Designing a nanobody against the delta subunit of 2-oxoglutarate ferredoxin oxidoreductase

Target sequence: MSAEKKTFTVRVNAERCKACGYCKEMCPKQVYDFGEELNAAGYKYMAVVAMERCIGCRTCMMVCPDFATQVDDND

Starting nanobody: QLQLVESGGGLVQAGGSMRLSCAASGTSSNYFYGWHRQAPGKQRELVAKIFNGKPAYDDSVKGRFTISRDNTKNTVYLQMNSLKVEDTAVYYCAAFNSYYKYEHYWGQGTQVTVSS

The target is the delta subunit of Desulfovibrio 2-oxoglutarate ferredoxin oxidoreductase, or possibly one domain of it. The site is largely hydrophobic: helical Met26, Thr59, Met61, Met62 and Val63, with Pro28, Cys57 and Phe67 on loops. Target Arg16 and Arg58 add positive charge, and a strand runs from Gln70 to Asp73. Numbering is sequential along each chain, with no antibody scheme.

All structures and outcomes here are predicted, not measured. Each mutant makes its swaps in the running best, initially the starting nanobody.

1. What happens on changing tyrosine 33 to phenylalanine, lysine 101 to proline and histidine 104 to aspartate? Tyr33 in CDR1 grazes target Met62. In CDR3, Lys101 lies against target Met26 and Pro28, and His104 against Cys57. Result: The mutant scores far below the start, with no reliable placement on the target. No single swap can be blamed.

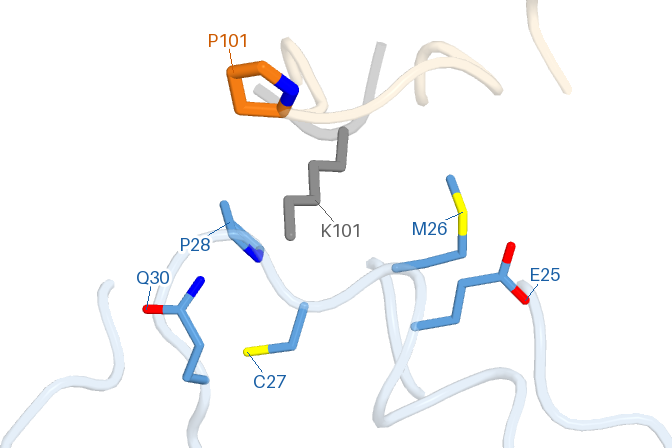
Lysine 101 (gray) to proline (orange), overlaid on the earlier pose, with target Met26 and Pro28 (blue). In every panel, a dashed line is a polar contact in that particular model; only those that persist from model to model count as bonds in the text.

2. What about tyrosine 33 to arginine with aspartate 58 to glutamate? Tyr33 grazes target Met62, and Asp58 in CDR2 rests on target Phe67. Result: The pair is predicted to be deleterious. Glu58 gains a salt bridge to target Arg16, and binder Tyr102 a hydrogen bond to the Pro28 backbone, so the contacts do not explain the decline.

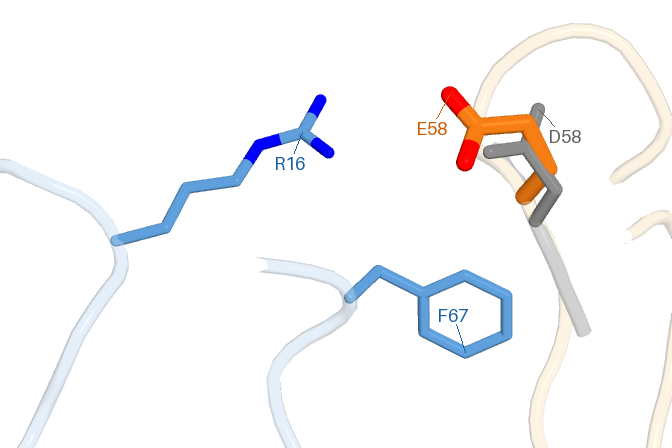
Aspartate 58 to glutamate, with target Arg16 and Phe67.

3. How do phenylalanine 32 to tyrosine and aspartate 58 to glycine fare? Phe32 in CDR1 skims target Met62, while Asp58 meets target Phe67. Result: The swaps are predicted to be neutral and are not kept. Tyr32 finds no steady partner and Gly58 scarcely reaches Phe67, but binder Phe51 now meets target Tyr22 and Val63, perhaps compensating.

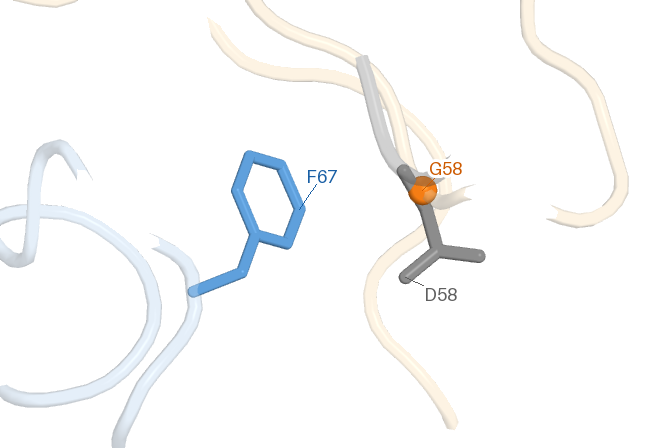
Aspartate 58 to glycine, with target Phe67.

4. What follows from glycine 34 to phenylalanine and alanine 94 to leucine? Both face target Met62, Gly34 lightly from CDR1 and Ala94 more closely from CDR3. Result: The mutant is predicted to bind far worse, and its position is uncertain. The larger side chains may fill space that Met62 needs.

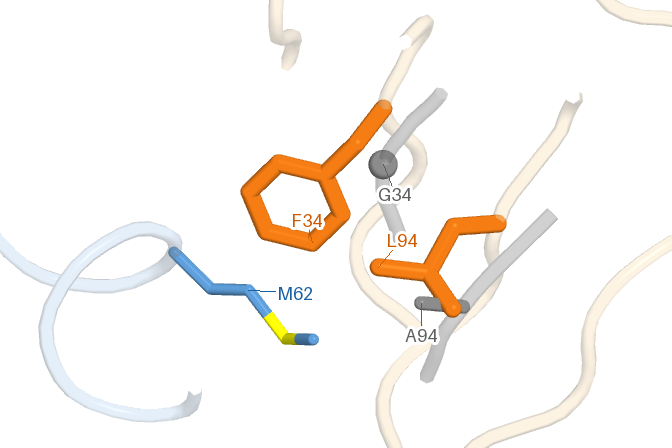
Glycine 34 to phenylalanine and alanine 94 to leucine, with target Met62.

5. What happens with phenylalanine 32 to tyrosine, asparagine 52 to lysine and lysine 101 to proline? Phe32 skims target Met62, Asn52 in CDR2 has no steady partner, and Lys101 meets target Met26 and Pro28. Result: The modelled interaction gets stronger, and this becomes the running best. Tyr32 settles against target Met62 and Val63, Pro101 keeps Met26, and Lys52 stays free. Better ring packing and a stiffer CDR3 may help, though neither is tested alone.

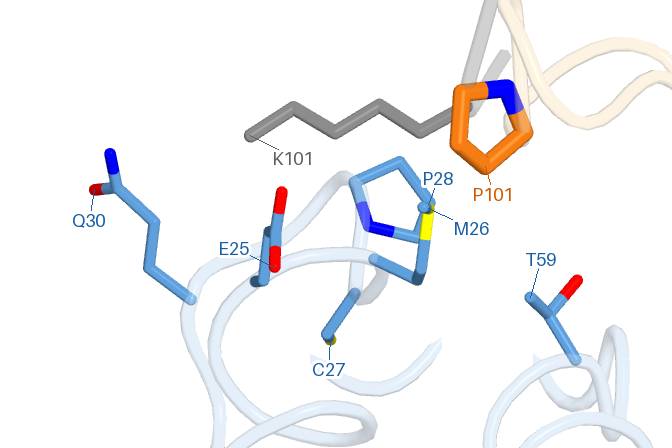
Lysine 101 to proline, with target Met26, Pro28 and Thr59.

6. What about tyrosine 57 to phenylalanine, aspartate 58 to tyrosine and phenylalanine 96 to tyrosine? Tyr57 grazes target Phe67 and Asp58 rests on it, while Phe96 in CDR3 covers target Thr59, Met62 and Val63. Result: The swaps are predicted to destabilize the complex greatly. Tyr96 shifts to target Cys57, Arg58 and Met62, and binder Tyr32 and Ala94 lose Val63 and Met62 respectively. The hydroxyl at 96 may suit this hydrophobic patch poorly.

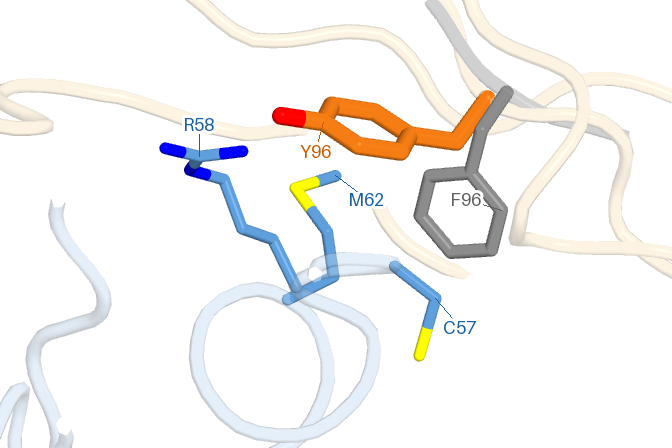
Phenylalanine 96 to tyrosine, with the old binder overlaid on the new pose beside target Cys57, Arg58 and Met62.

7. How do alanine 94 to leucine and tyrosine 102 to aspartate fare? These CDR3 residues touch target Met62 and Pro28 respectively. Result: The mutant scores below the running best. Both contacts persist, but aspartate may be a poorer partner for a proline ring, or leucine may crowd Met62.

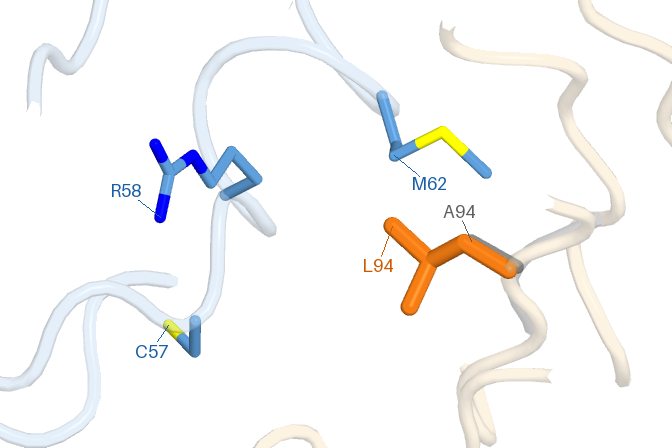
Alanine 94 to leucine, with target Cys57, Arg58 and Met62.

8. What comes of lysine 49 to asparagine and phenylalanine 96 to proline? Lys49 in CDR2 hydrogen-bonds to the backbone of target Met61, Met62 and Cys64 and lies against Met62 and Phe67. Phe96 covers target Thr59, Met62 and Val63. Result: The pair is predicted to be strongly deleterious, leaving no dependable pose. Losing the aromatic ring, or bending CDR3 with proline, is a plausible cause.

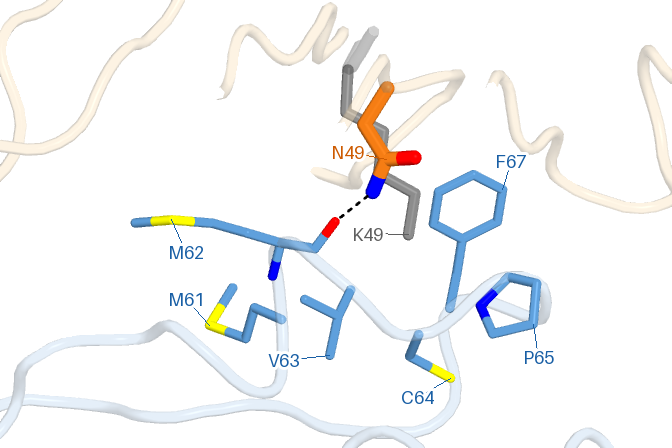
Lysine 49 to asparagine, with target Met61, Met62, Cys64 and Phe67.

9. What about phenylalanine 51 to histidine with histidine 104 to methionine? Phe51 in CDR2 has no steady contact, and His104 touches target Cys57. Result: This mutant is predicted to bind better and becomes the running best. Met104 spans target Cys57, Thr59 and Met62, suggesting that a flexible, nonpolar chain fits this surface, while His51 remains unengaged. Elsewhere, binder Asp58 gains a salt bridge to Arg16 and Phe96 regains Met26, though binder His36 and Ala94 draw back from Arg58 and Met62.

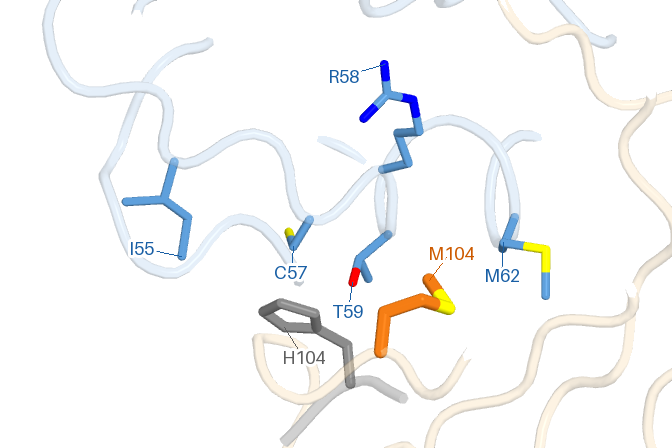
Histidine 104 to methionine, with target Cys57, Thr59 and Met62.

10. What follows from tyrosine 32 to phenylalanine and tyrosine 57 to tryptophan? Tyr32 lies on target Met62 and Val63, and Tyr57 grazes target Phe67. Result: The modelled interaction gets weaker. Phe32 keeps only Val63, Trp57 adds no packing, and binder Phe96 loses target Met26. Thinner hydrophobic coverage may be responsible.

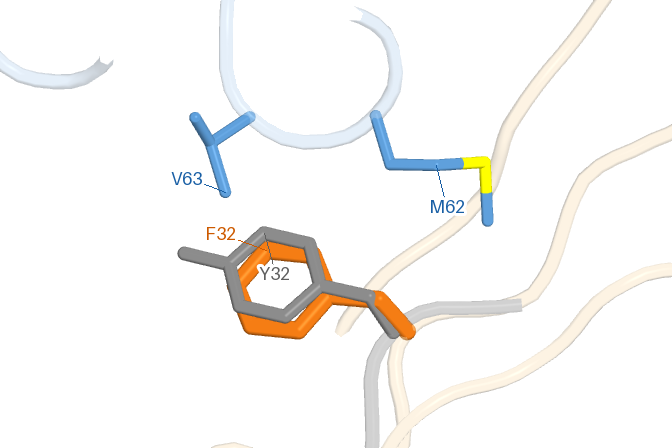
Tyrosine 32 to phenylalanine, with target Met62 and Val63.

11. How do lysine 49 to glutamine, alanine 94 to serine and proline 101 to valine fare? Lys49 hydrogen-bonds to the backbone of target Met62 and Cys64 and touches Phe67, while Ala94 skims Met62. Pro101 touches target Met26, and its backbone hydrogen-bonds to Thr59. Result: The mutant scores far below the running best. With no trustworthy pose, the cause remains open.

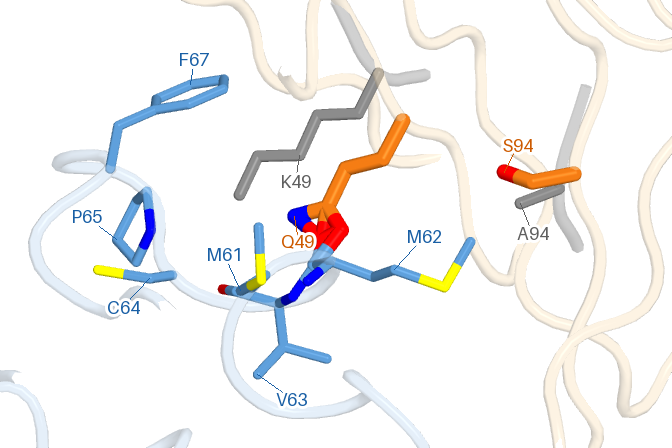
Lysine 49 to glutamine and alanine 94 to serine, with target Met62, Cys64 and Phe67.

12. What happens with tyrosine 32 to aspartate and aspartate 58 to serine? Tyr32 covers target Met62 and Val63, while Asp58 pairs with target Arg16 and touches Phe67. Result: The swaps are predicted to destabilize the complex. Asp32 hardly reaches Met62, Ser58 lacks the salt bridge, and binder His36, Leu46 and Lys49 lose their packing against Met62. Any of these losses could contribute.

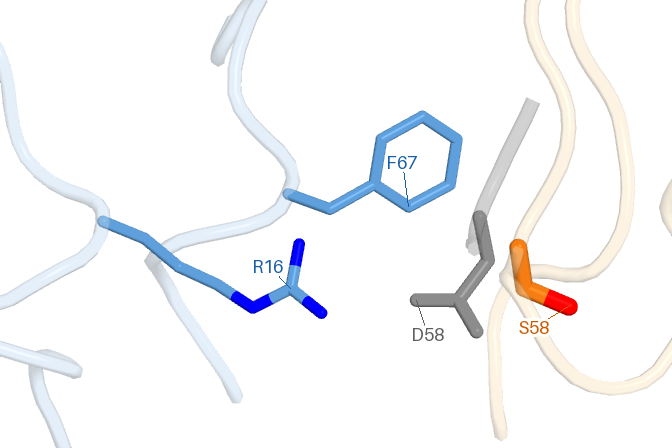
Aspartate 58 to serine, with target Arg16 and Phe67.

13. What about tyrosine 32 to arginine and proline 101 to alanine? Tyr32 covers target Met62 and Val63, and Pro101 contacts target Met26 and Thr59. Result: The pair is predicted to be neutral, and the running best stands. Arg32 only brushes Met62 and Val63, and binder positions 96 and 101 lose Met26. Ala101 keeps the backbone hydrogen bond to Thr59, which may matter more than the proline ring.

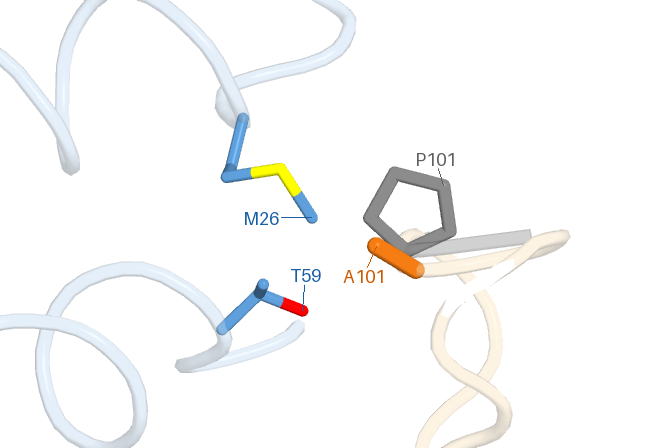
Proline 101 to alanine, with target Met26 and Thr59.

14. What comes of lysine 49 to serine and glutamate 103 to leucine? Lys49 hydrogen-bonds to the backbone of target Met62 and Cys64 and lies against Met62 and Phe67. Glu103 in CDR3 has no steady partner. Result: The swaps are predicted to be beneficial and are carried forward. Ser49 loses the hydrogen bonds and only grazes Met62 and Phe67, while Leu103 stays unengaged, so contacts do not explain the gain. Removing charge near a hydrophobic surface might help, although the mutants with uncharged Asn49 or Gln49 fare badly alongside other swaps.

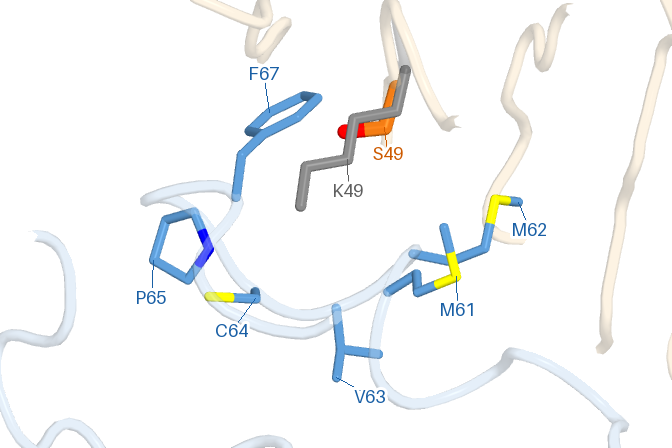
Lysine 49 to serine, with target Met62, Cys64 and Phe67.

15. How do glycine 34 to arginine and tyrosine 102 to phenylalanine fare? Gly34 skims target Met62, and Tyr102 rests on target Pro28. Result: The modelled interaction gets much weaker, with no clear docking position. A bulky, charged residue beside Met62 seems a likelier cause than the missing hydroxyl.

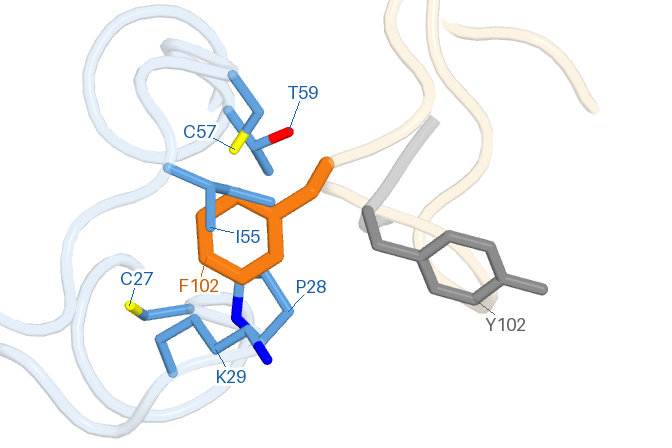
Tyrosine 102 to phenylalanine, overlaid on the earlier pose, with target Pro28, Ile55 and Cys57.

16. What follows from glycine 34 to isoleucine and alanine 56 to methionine? Gly34 skims target Met62, and Ala56 in CDR2 sits against target Phe67. Result: The mutant is predicted to bind far worse and cannot be placed reliably. Aromatic, charged and aliphatic replacements for Gly34 all accompany steep declines, suggesting a lack of room, though none is tested alone.

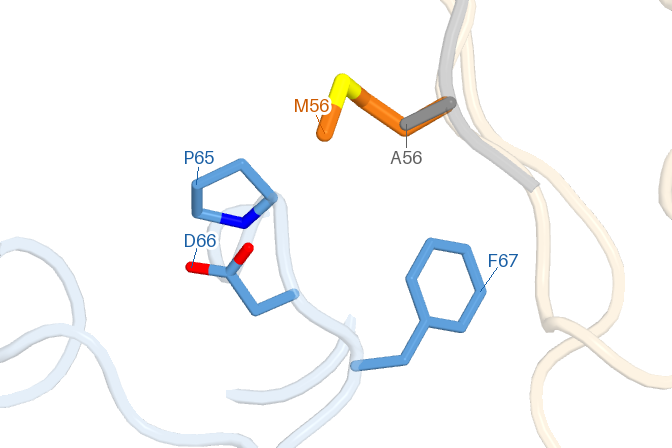
Alanine 56 to methionine, overlaid on the earlier pose, with target Pro65, Asp66 and Phe67.

17. What about proline 101 to tryptophan, tyrosine 102 to isoleucine and methionine 104 to tryptophan? The Pro101 backbone hydrogen-bonds to target Thr59, Tyr102 meets target Pro28, and Met104 spans target Cys57, Thr59 and Met62. Result: The set is predicted to be strongly deleterious, and no convincing pose emerges. The tryptophans may be too bulky for CDR3 to lie against the site.

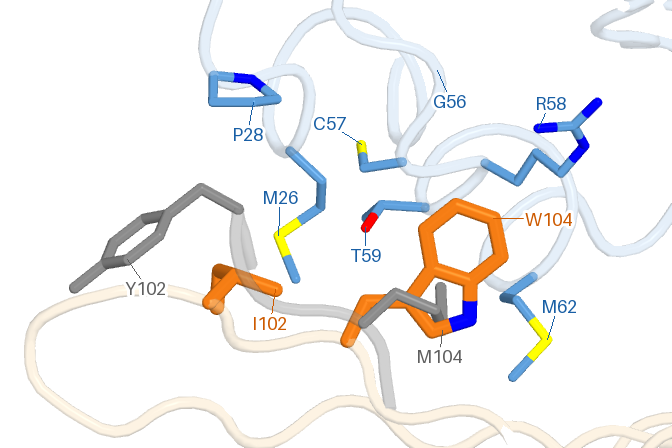
Methionine 104 to tryptophan and tyrosine 102 to isoleucine, overlaid on the earlier pose, with target Pro28, Cys57, Thr59 and Met62.

18. What happens with phenylalanine 96 to valine and serine 98 to arginine? Phe96 covers target Met26, Thr59, Met62 and Val63, while nearby Ser98 grazes Met26. Result: The mutant scores far below the running best. Val96 keeps only Thr59 and Met62, Arg98 gains nothing, and binder Met104 slips from target Cys57 to Arg58. Valine is probably too short to bridge the patch, even with binder His51 and Pro101 picking up Val63 and Met26.

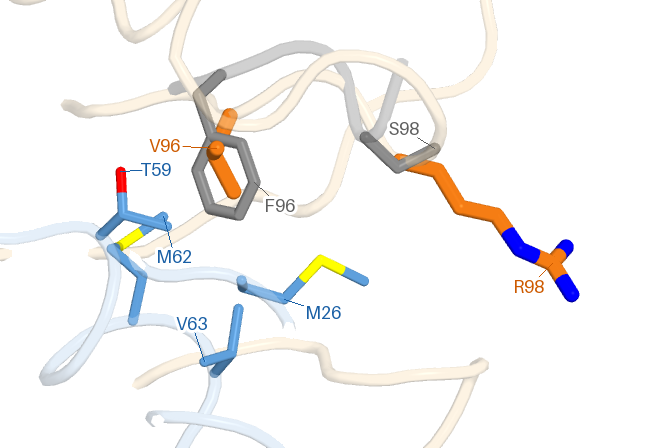
Phenylalanine 96 to valine and serine 98 to arginine, with target Met26, Thr59, Met62 and Val63.

19. How do tyrosine 32 to glutamate and serine 98 to threonine fare? Tyr32 now rests on target Val63, and Ser98 grazes target Met26. Result: The mutant is predicted to bind worse. Glu32 leaves Val63 and only skims Met62, and Thr98 has no steady contact, although binder His51 gains target Tyr22 and Val63, and Pro101 gains Met26. As with aspartate at 32, negative charge may be unwelcome here.

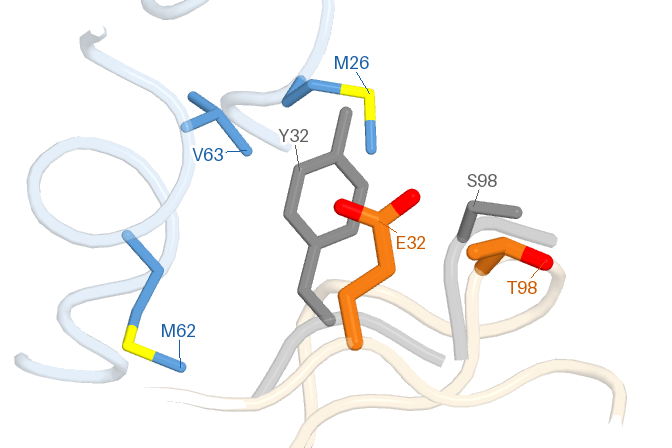
Tyrosine 32 to glutamate and serine 98 to threonine, with target Met26, Met62 and Val63.

The best design overall is mutant 14, which scores far above the start and has a confidently predicted interface. It carries Tyr32, Lys52 and Pro101 from mutant 5, His51 and Met104 from mutant 9, and its own Ser49 and Leu103.

Final nanobody: QLQLVESGGGLVQAGGSMRLSCAASGTSSNYYYGWHRQAPGKQRELVASIHKGKPAYDDSVKGRFTISRDNTKNTVYLQMNSLKVEDTAVYYCAAFNSYYPYLMYWGQGTQVTVSS

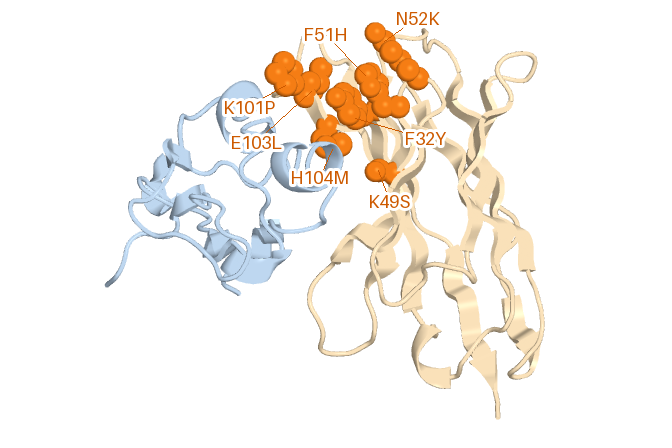
The final complex, with the target pale blue, the binder pale orange and the changed side chains as orange spheres.

The predictions favor a binder that covers the hydrophobic patch around target Met62 without crowding it. In CDR3, that means phenylalanine at 96 across target Met26, Thr59, Met62 and Val63, flexible methionine at 104 over Cys57, Thr59 and Met62, tyrosine at 102 on Pro28, and a backbone at 101 that can hydrogen-bond to Thr59. They also favor tyrosine at 32 against target Val63, a small serine at 49, and aspartate at 58 paired with target Arg16, though that salt bridge alone guarantees nothing.

Binder Ala56 and framework Leu46 cover target Phe67. Framework His36 and Trp106 meet target Met62 and Arg58, while Gln43 and Arg44 hydrogen-bond to the target strand; these framework positions are never varied.

The predictions disfavor bulk at binder position 34, replacement of Phe96, acidic residues at 32, and probably leucine at 94 or tryptophans at 101 and 104. Because every mutant combines swaps, each preference for a single position remains an inference.